User: What is the target, and where does the binder sit on it?

Advisor: The target is an RNA-binding S4 domain-containing protein from Actinomycetes. The binder, a nanobody, is modelled against an acidic helix and the loops and strands beside it. All structures and binding outcomes here are computed predictions, and none comes from an experiment.

User: Here are the sequences, each numbered sequentially rather than by an antibody scheme.

Target: MYDVTIRDDSIRLGQFLKLANLIESGAEAKEVIADGLVTVNGEVEIRRGRQLTLGDVVEVGGMSVRVAREEV

Starting nanobody: QVQLVESGGGLVQAGGSLRLSCAASGRTSIVKRVGWFRQAQGKEREFVATINLRDGSTYYTNSVKGRFTISRDDATNTVYLQMNSLKPEDTAIYYCAAHVLVIVNDPTAPKYYVYWGQGTQVTVSS

In silico complex, binder last:
């Protein structure tokens, strides 16, 4: 598992998958999420608009990524 | 959604050949890699071969190198596994699977493939 830094206090799940370089586009993220392939904190999430906050853990395709923010 | 359907399995004598097909449908543009896995009765699913659809590179498990060839036809969204010089130990259910992530981890590990076909039986008689 590794951290991906976000600029704000939260990010939408679909945007996070792109930011984390897991998925190429929003259209691809939408399909993967809608198919039930993504979990947030161990629970399947089908809404690409799910808001993620610091410390949330996203899993997809055997990859595990945590939402983080730079200090300052 | 992506759906994968395998075909081309069957019964063949040792030394023979089969070509498996993995036809993809739906939102196939999200598929970055296709792999073939197999599972013999009572055994864990094991890696056979994989192809990166972006650059065409291939990788094979040692026991099939020189005998099996993975290839693709982008126009029909189909990946093939040509299996030559078949042996009884190749008997298994063969699955194709799709990898959708941009980051390339271990392409031999099933956990990184998120879409799977139902499998096609290959039986090699001695």
């Amino acid at each position: 598992m590794y951290d991906v830094t976000i600029r704000d206090d939260s990010i939408r799940l679909g945007q996070f998958l792109k930011l984390a370089n897991l998925i190429e586009s929003g259209a691809e993220a939408k399909e993967v999420i809608a198919d039930g392939l993504v979990t947030v904190n161990g629970e399947v999430e089908i809404r690409r608009g799910r808001q993620l906050t610091l410390g949330d853990v996203v899993e997809v395709g055997g990859m595990s990524v945590r939402v983080a923010r730079e200090e300052v | 959604q992506v759906q994968l359907v395998e075909s081309g399995g069957g019964l063949v004598q040792a030394g023979g050949s089969l070509r498996l097909s993995c036809a993809a449908s739906g939102r196939t543009s999200i598929v970055k890699r296709v792999g073939w896995f197999r599972q013999a009765q009572g055994k864990e699913r094991e890696f056979v071969a994989t192809i990166n659809l972006r650059d065409g590179s291939t990788y094979y498990t040692n026991s099939v190198k020189g005998r099996f060839t993975i290839s693709r036809d982008d126009a029909t969204n189909t990946v093939y596994l040509q299996m030559n010089s078949l042996k009884p130990e190749d008997t298994a259910i063969y699955y194709c699977a799709a990898h959708v992530l941009v980051i390339v981890n271990d392409p031999t590990a099933p956990k990184y493939y998120v879409y799977w076909g139902q499998g096609t039986q290959v039986t090699v008689s001695s």

How do they meet?

Advisor: The binder's CDR1 and CDR2 loops form salt bridges, from Arg27 to the target's Glu31, Lys32 to its Glu24 and Glu28, and Arg54 to its Glu24. CDR3 covers the target's Asn21 to Glu24 loop, Asp35, Leu37 and the stretch from Val60 to Met63. Each variant carries substitutions in the binder and is compared with the incumbent, the best design so far.

User: What do R33A and V102A do together?

Advisor: Predicted affinity is higher, and this variant becomes the incumbent. Position 33 in CDR1 has no steady target contact before or after. In CDR3, Ala102 keeps valine's backbone hydrogen bond to the target's Leu22 and its packing against Ile23 and Glu24, but gives up packing against Asn21 and Leu22. Elsewhere, the binder's Ile30 gains contact with the target's Glu31, and Val100 with the target's Val32, while the binder's Gln1 and Leu101 lose contacts. The loops may settle differently, but neither substitution can be credited alone.

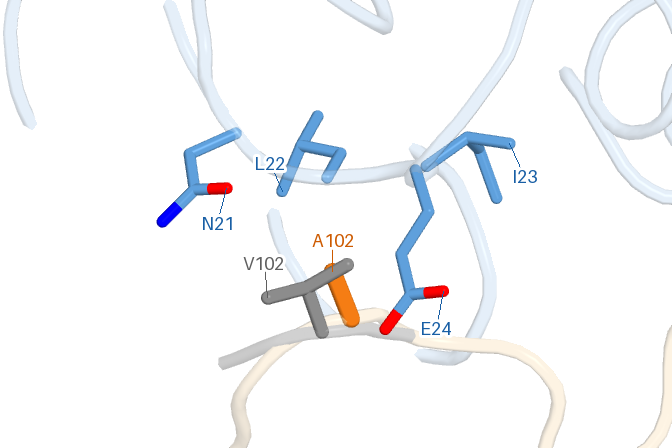
V102A beside the target's Asn21 to Glu24, with the old side chain gray, the new one orange and target residues blue. The close-ups each come from a single predicted structure, whose polar contacts are dashed; the text follows the consensus of the predictions, so the two can differ.

User: What about V114K with Y115M?

Advisor: This variant is predicted to bind far worse. In the incumbent's CDR3, Val114 rests on the target's Leu37 and Gly61, while Tyr115 hydrogen-bonds to the target's Asp35 and also meets Leu37. The variant has no reliable pose. Plausibly, lysine's charge suits this nonpolar patch poorly, and methionine cannot replace the hydroxyl.

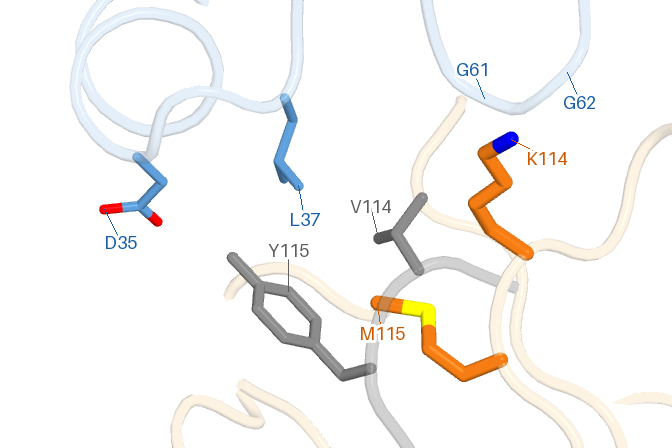
V114K and Y115M with the target's Asp35, Leu37, Gly61 and Gly62.

User: And S29D with A102I?

Advisor: Predicted affinity is essentially unchanged, so the incumbent stays. The binder's Ser29 only grazes the target's Glu28, and aspartate puts a like charge near it. Ile102 keeps the backbone bond and restores packing against the target's Asn21 and Leu22. Repulsion and added packing may cancel, or both may matter little.

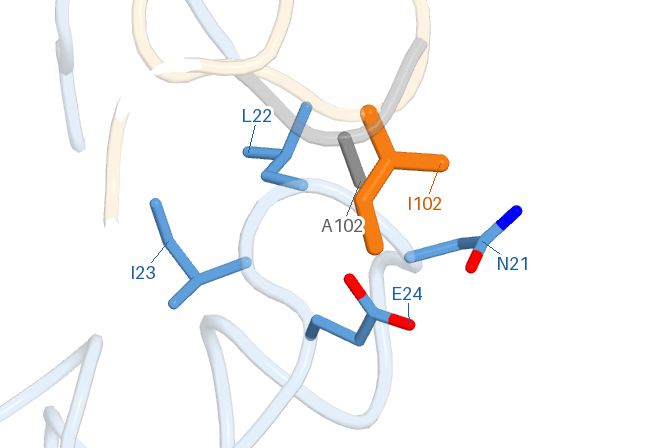
A102I against the target's Asn21, Leu22, Ile23 and Glu24.

User: How does Y115F fare?

Advisor: It is expected to hurt. Phenylalanine keeps the ring that lies against the target's Leu37 but lacks the hydroxyl that bonds to Asp35. The variant cannot be placed with confidence, so the missing bond is an inferred cause.

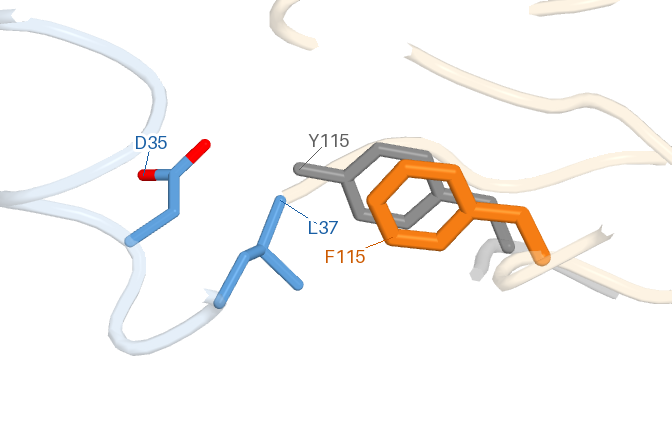
Y115F near the target's Asp35 and Leu37.

User: What happens with A102W?

Advisor: Predicted affinity is lower. The binder's Ala102 lies close against the target's loop, bonded backbone to backbone with Leu22. No dependable pose emerges with tryptophan, whose double ring may be too bulky for that close approach.

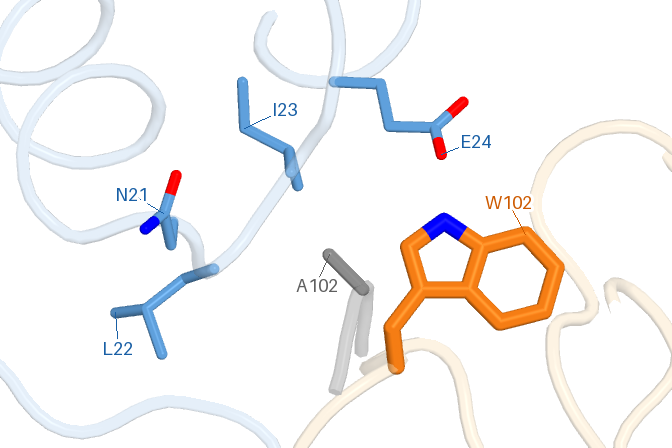
A102W at the target's loop from Asn21 to Glu24.

User: And L101F?

Advisor: It is inferior by the score. Leu101 in CDR3 nestles against the target's Val60, Gly61 and Met63. Phenylalanine is also hydrophobic, which suggests that shape matters here, though the variant's placement is too uncertain to show how.

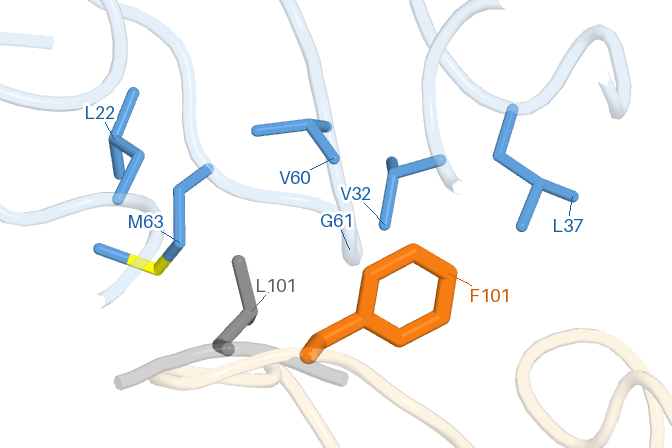
L101F among the target's Leu22, Val32, Leu37, Val60, Gly61 and Met63.

User: What if I103L accompanies Y115F?

Advisor: The pair is predicted to bind worse. The binder's Ile103 brushes the target's Asn21, and leucine makes only glancing contacts there and nearby. Phe115 still leans on the target's Leu37 but has no bond to Asp35, and the binder's Val100 loses the target's Val32. This fits a role for the hydroxyl, while leucine's own effect remains unclear.

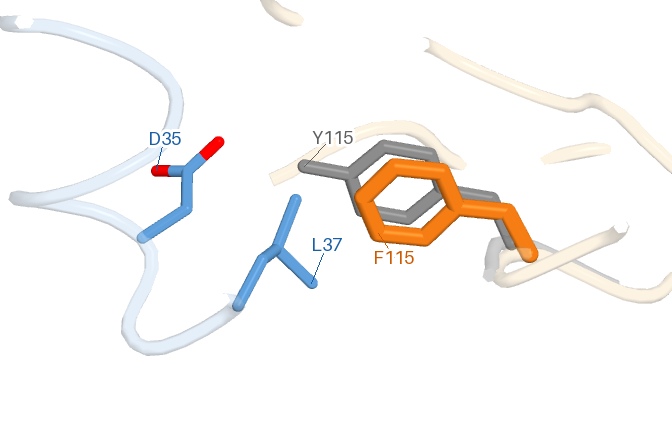
Y115F in this variant, with the target's Asp35 and Leu37.

User: What does L101R do?

Advisor: It is predicted to be severely damaging. Leucine's partners on the target, Val60, Gly61 and Met63, offer no negative charge to balance arginine. Burying a long, charged side chain there is probably costly, although there is no trustworthy pose to confirm it.

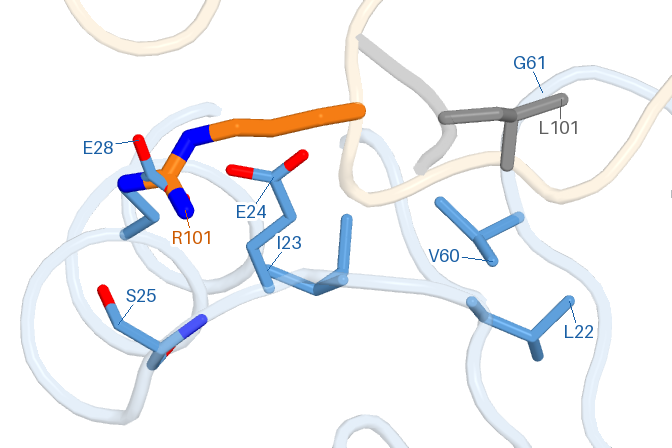
L101R laid onto the incumbent's pose, near the target's Leu22 to Ser25, Glu28, Val60 and Gly61.

User: How about A102P?

Advisor: Predicted affinity is far lower, and the variant's position on the target is unresolved. Proline has no backbone amide hydrogen and restricts the chain's shape. Either feature could disrupt the backbone pairing that alanine makes with the target's Leu22.

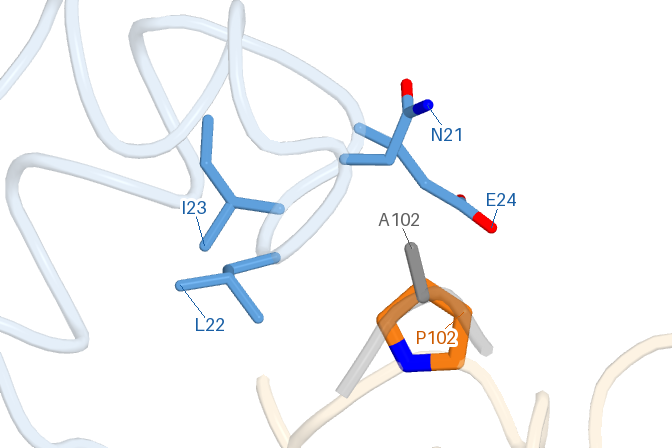
A102P beside the target's Asn21 to Glu24.

User: And L101Y?

Advisor: This variant is predicted to bind worse. Tyr101 keeps contact with the target's Val60 and Gly61 but loses Met63. The binder's residues 103 to 105 gain contacts, including a backbone bond to the target's Gly61, while its Tyr112 and Tyr115 lose their packing against the target's Met63 and Leu37, respectively. The ring seems to rearrange CDR3 at a net cost.

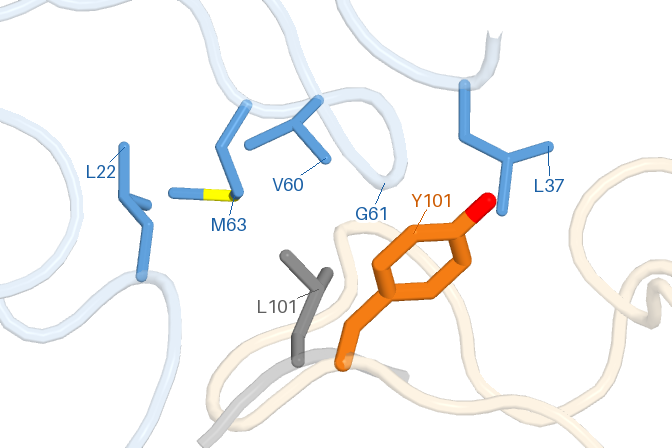
L101Y with the target's Leu22, Leu37, Val60, Gly61 and Met63.

User: What is the effect of Y112D?

Advisor: It is expected to hurt. Tyr112 in CDR3 lies over the target's Gly62 and Met63, whereas the variant has no convincing pose. Aspartate removes the ring and brings negative charge toward an acidic site, and either could explain the result.

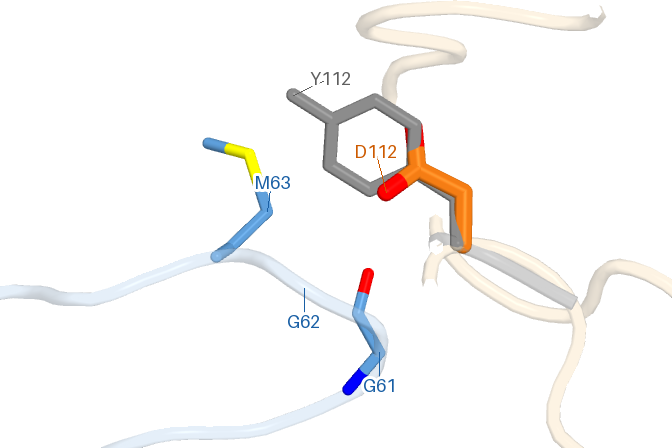
Y112D near the target's Gly61, Gly62 and Met63.

User: And V100N?

Advisor: It is far inferior by the score. The binder's Val100 makes a hydrophobic contact with the target's Val32. The new contacts cannot be established, but asparagine's amide would probably have to shed water without finding a polar partner.

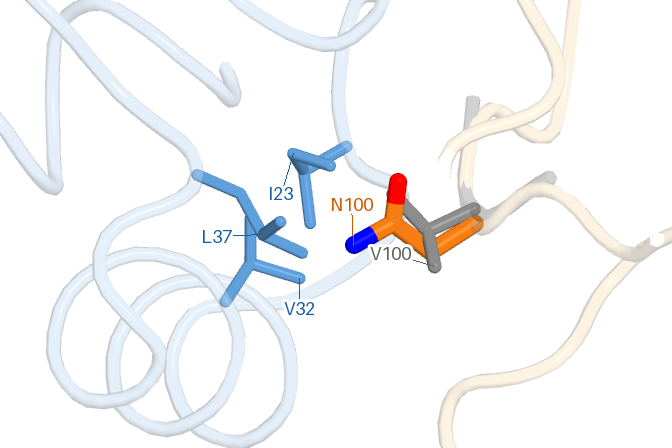
V100N laid onto the incumbent's pose, with the target's Ile23, Val32 and Leu37.

User: What does R27V do?

Advisor: It is predicted to be advantageous, and it joins R33A and V102A in the new incumbent. Arg27 in CDR1 packs against the target's Glu31 and forms salt bridges with Glu31 and Asp35. Valine keeps only the packing, so the contacts do not explain the gain. Exposed salt bridges can be worth little, because water competes for the charges and a flexible side chain must be held still.

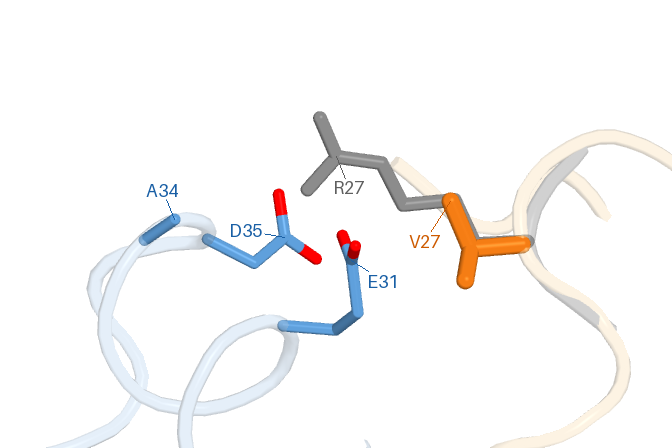
R27V beside the target's Glu31, Ala34 and Asp35.

User: How do I30K and A102N fare together?

Advisor: Predicted affinity is much lower. The binder's Ile30 lies across the target's Glu28, Glu31 and Val32, and lysine trades that packing for a salt bridge to Asp35. Asn102 keeps the backbone bond and adds hydrogen bonds to the target's Asn21 and Glu24, but the binder's Lys32 loses its packing and salt bridge with that glutamate. The new polar contacts apparently fail to repay the losses, though the blame cannot be divided.

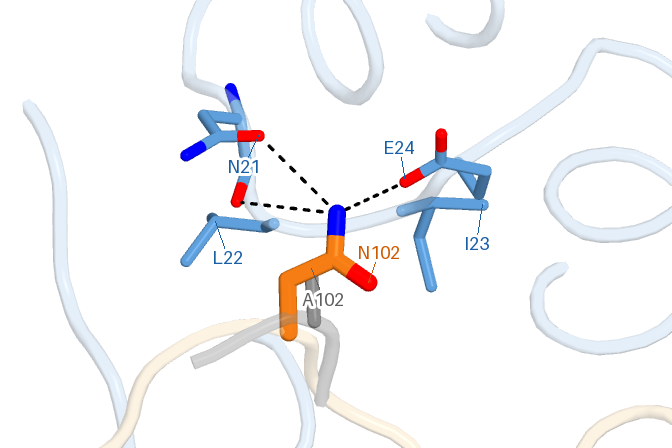
A102N with the target's Asn21, Leu22, Ile23 and Glu24.

User: What about K32R?

Advisor: It is predicted to bind far worse. The binder's Lys32 rests against the target's Glu24 and forms salt bridges with Glu24 and Glu28. Arginine keeps the charge yet yields no reliable pose, so its broader, flat tip may fit poorly between those carboxylates.

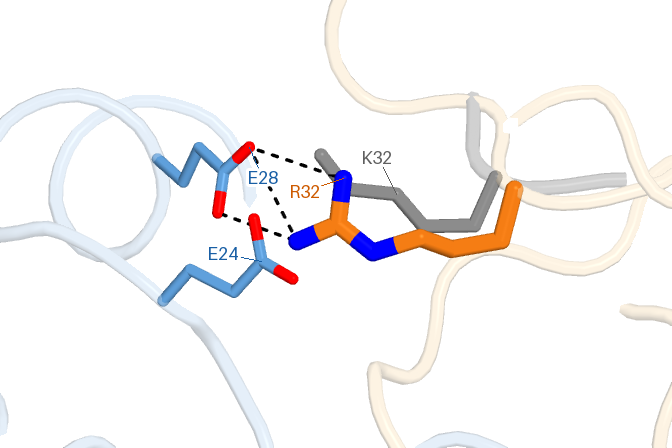
K32R near the target's Glu24 and Glu28.

User: And R54Y with Y112K?

Advisor: Together they are expected to hurt greatly. In CDR2, Tyr54 replaces the salt bridge to the target's Glu24 with a hydrogen bond. Lys112 only skims the target's Gly61 and Met63, where tyrosine covers Gly62 and Met63, and the binder's Ile30 and Val100 also lose packing. Lost charge pairing and looser packing may both contribute.

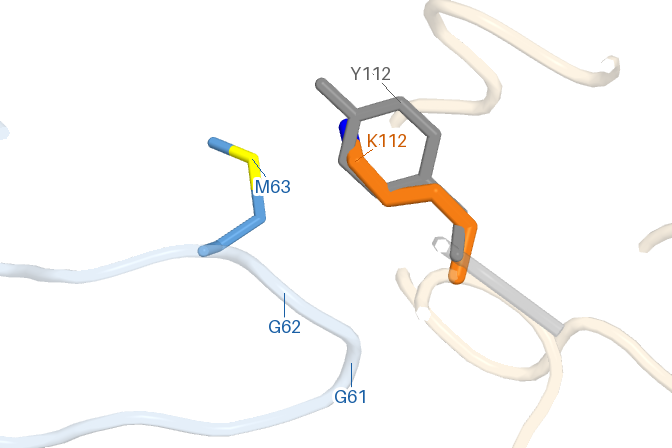
Y112K beside the target's Gly61, Gly62 and Met63.

User: How does Y115F behave now that the incumbent carries Val27?

Advisor: Predicted affinity is far lower. The incumbent's Tyr115 still bonds to the target's Asp35 and touches Leu37, and phenylalanine again leaves the pose uncertain. The hydroxyl appears to matter in both backgrounds.

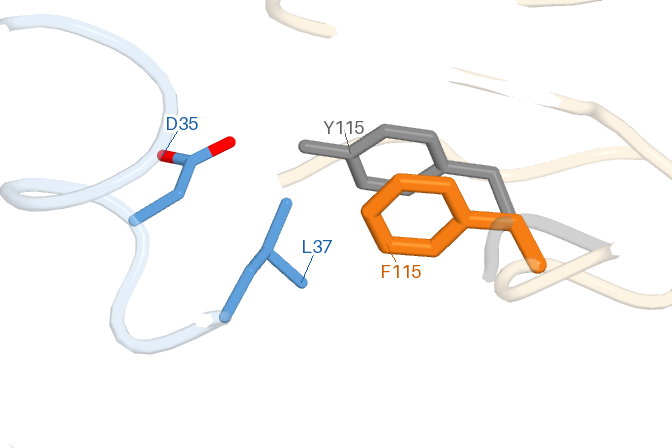
Y115F in the Val27 background, with the target's Asp35 and Leu37.

User: What about I30V with Y115N?

Advisor: The pair is predicted to be very damaging, and no clear binding arrangement emerges. Valine shortens the side chain lying on the target's Glu28, Glu31 and Val32. Asparagine can form hydrogen bonds, but probably lacks tyrosine's reach to the target's Asp35 and its coverage of Leu37. Their separate effects are unknown.

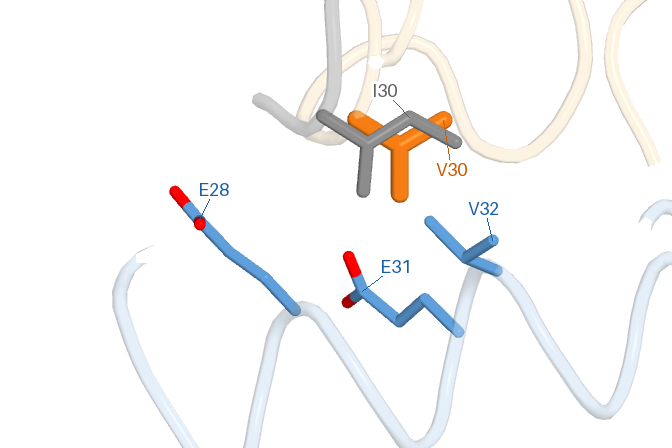
I30V against the target's Glu28, Glu31 and Val32.

User: And Y112H?

Advisor: Predicted affinity is far higher, making this variant the incumbent. His112 gives up tyrosine's contact with the target's Gly62, keeps Met63 and adds a hydrogen bond to the backbone of Gly61. The binder's Ala102 also gains packing against the target's Asn21 and Glu24. The smaller ring plausibly places a nitrogen within reach of the exposed backbone while still covering the methionine.

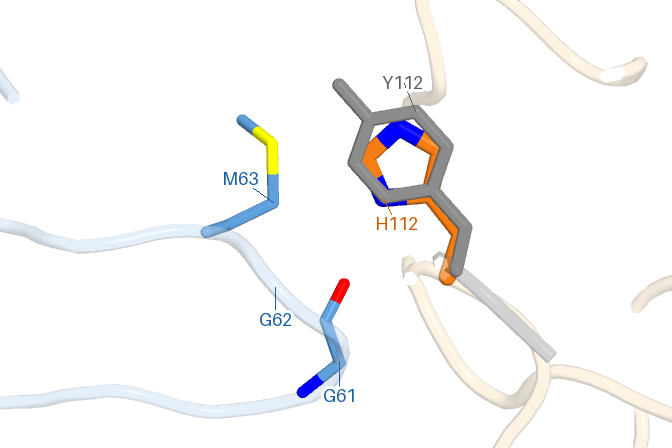
Y112H with the target's Gly61, Gly62 and Met63.

User: Which design is best overall?

Advisor: The one carrying R27V, R33A, V102A and Y112H. It is predicted to bind far better than the starting nanobody, and its interface is modelled with confidence.

Final nanobody: QVQLVESGGGLVQAGGSLRLSCAASGVTSIVKAVGWFRQAQGKEREFVATINLRDGSTYYTNSVKGRFTISRDDATNTVYLQMNSLKPEDTAIYYCAAHVLAIVNDPTAPKHYVYWGQGTQVTVSS

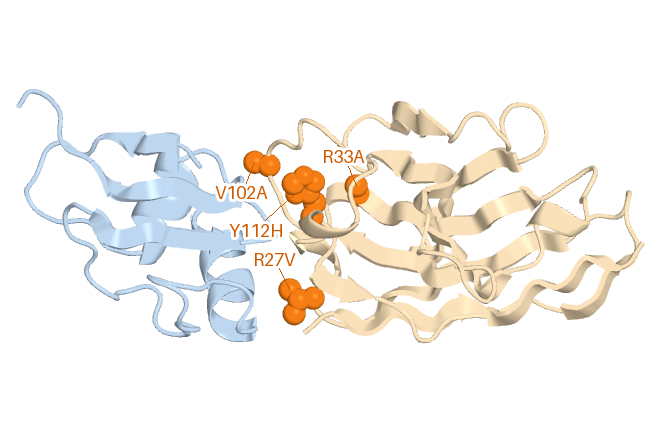
The whole final complex, with the target pale blue, the binder pale orange and side chains that differ from the start as orange spheres.

User: What does this target want from a binder?

Advisor: The predictions favor compact nonpolar side chains combined with precisely placed polar groups. In CDR3, that means Val100 against the target's Val32, and Leu101 against its Val60, Gly61 and Met63. Binder position 102 should preserve the backbone bond to the target's Leu22, as alanine does, and isoleucine appears tolerated alongside S29D. Rings that both pack and hydrogen-bond are favored at binder positions 112 and 115, with histidine reaching the target's Gly61 backbone and tyrosine its Asp35.

In CDR1 and CDR2, the predictions favor Val27 and Ile30 along the target's helix, Lys32 between its Glu24 and Glu28, and Arg54 beside its Glu24, although the evidence for Ile30 and Arg54 comes only from paired substitutions. An acidic site does not reward every positive charge, as binder position 27 suggests.

In the binder, the predictions disfavor arginine at 32, asparagine at 100, phenylalanine, tyrosine or arginine at 101, tryptophan or proline at 102, aspartate at 112 and loss of the hydroxyl at 115.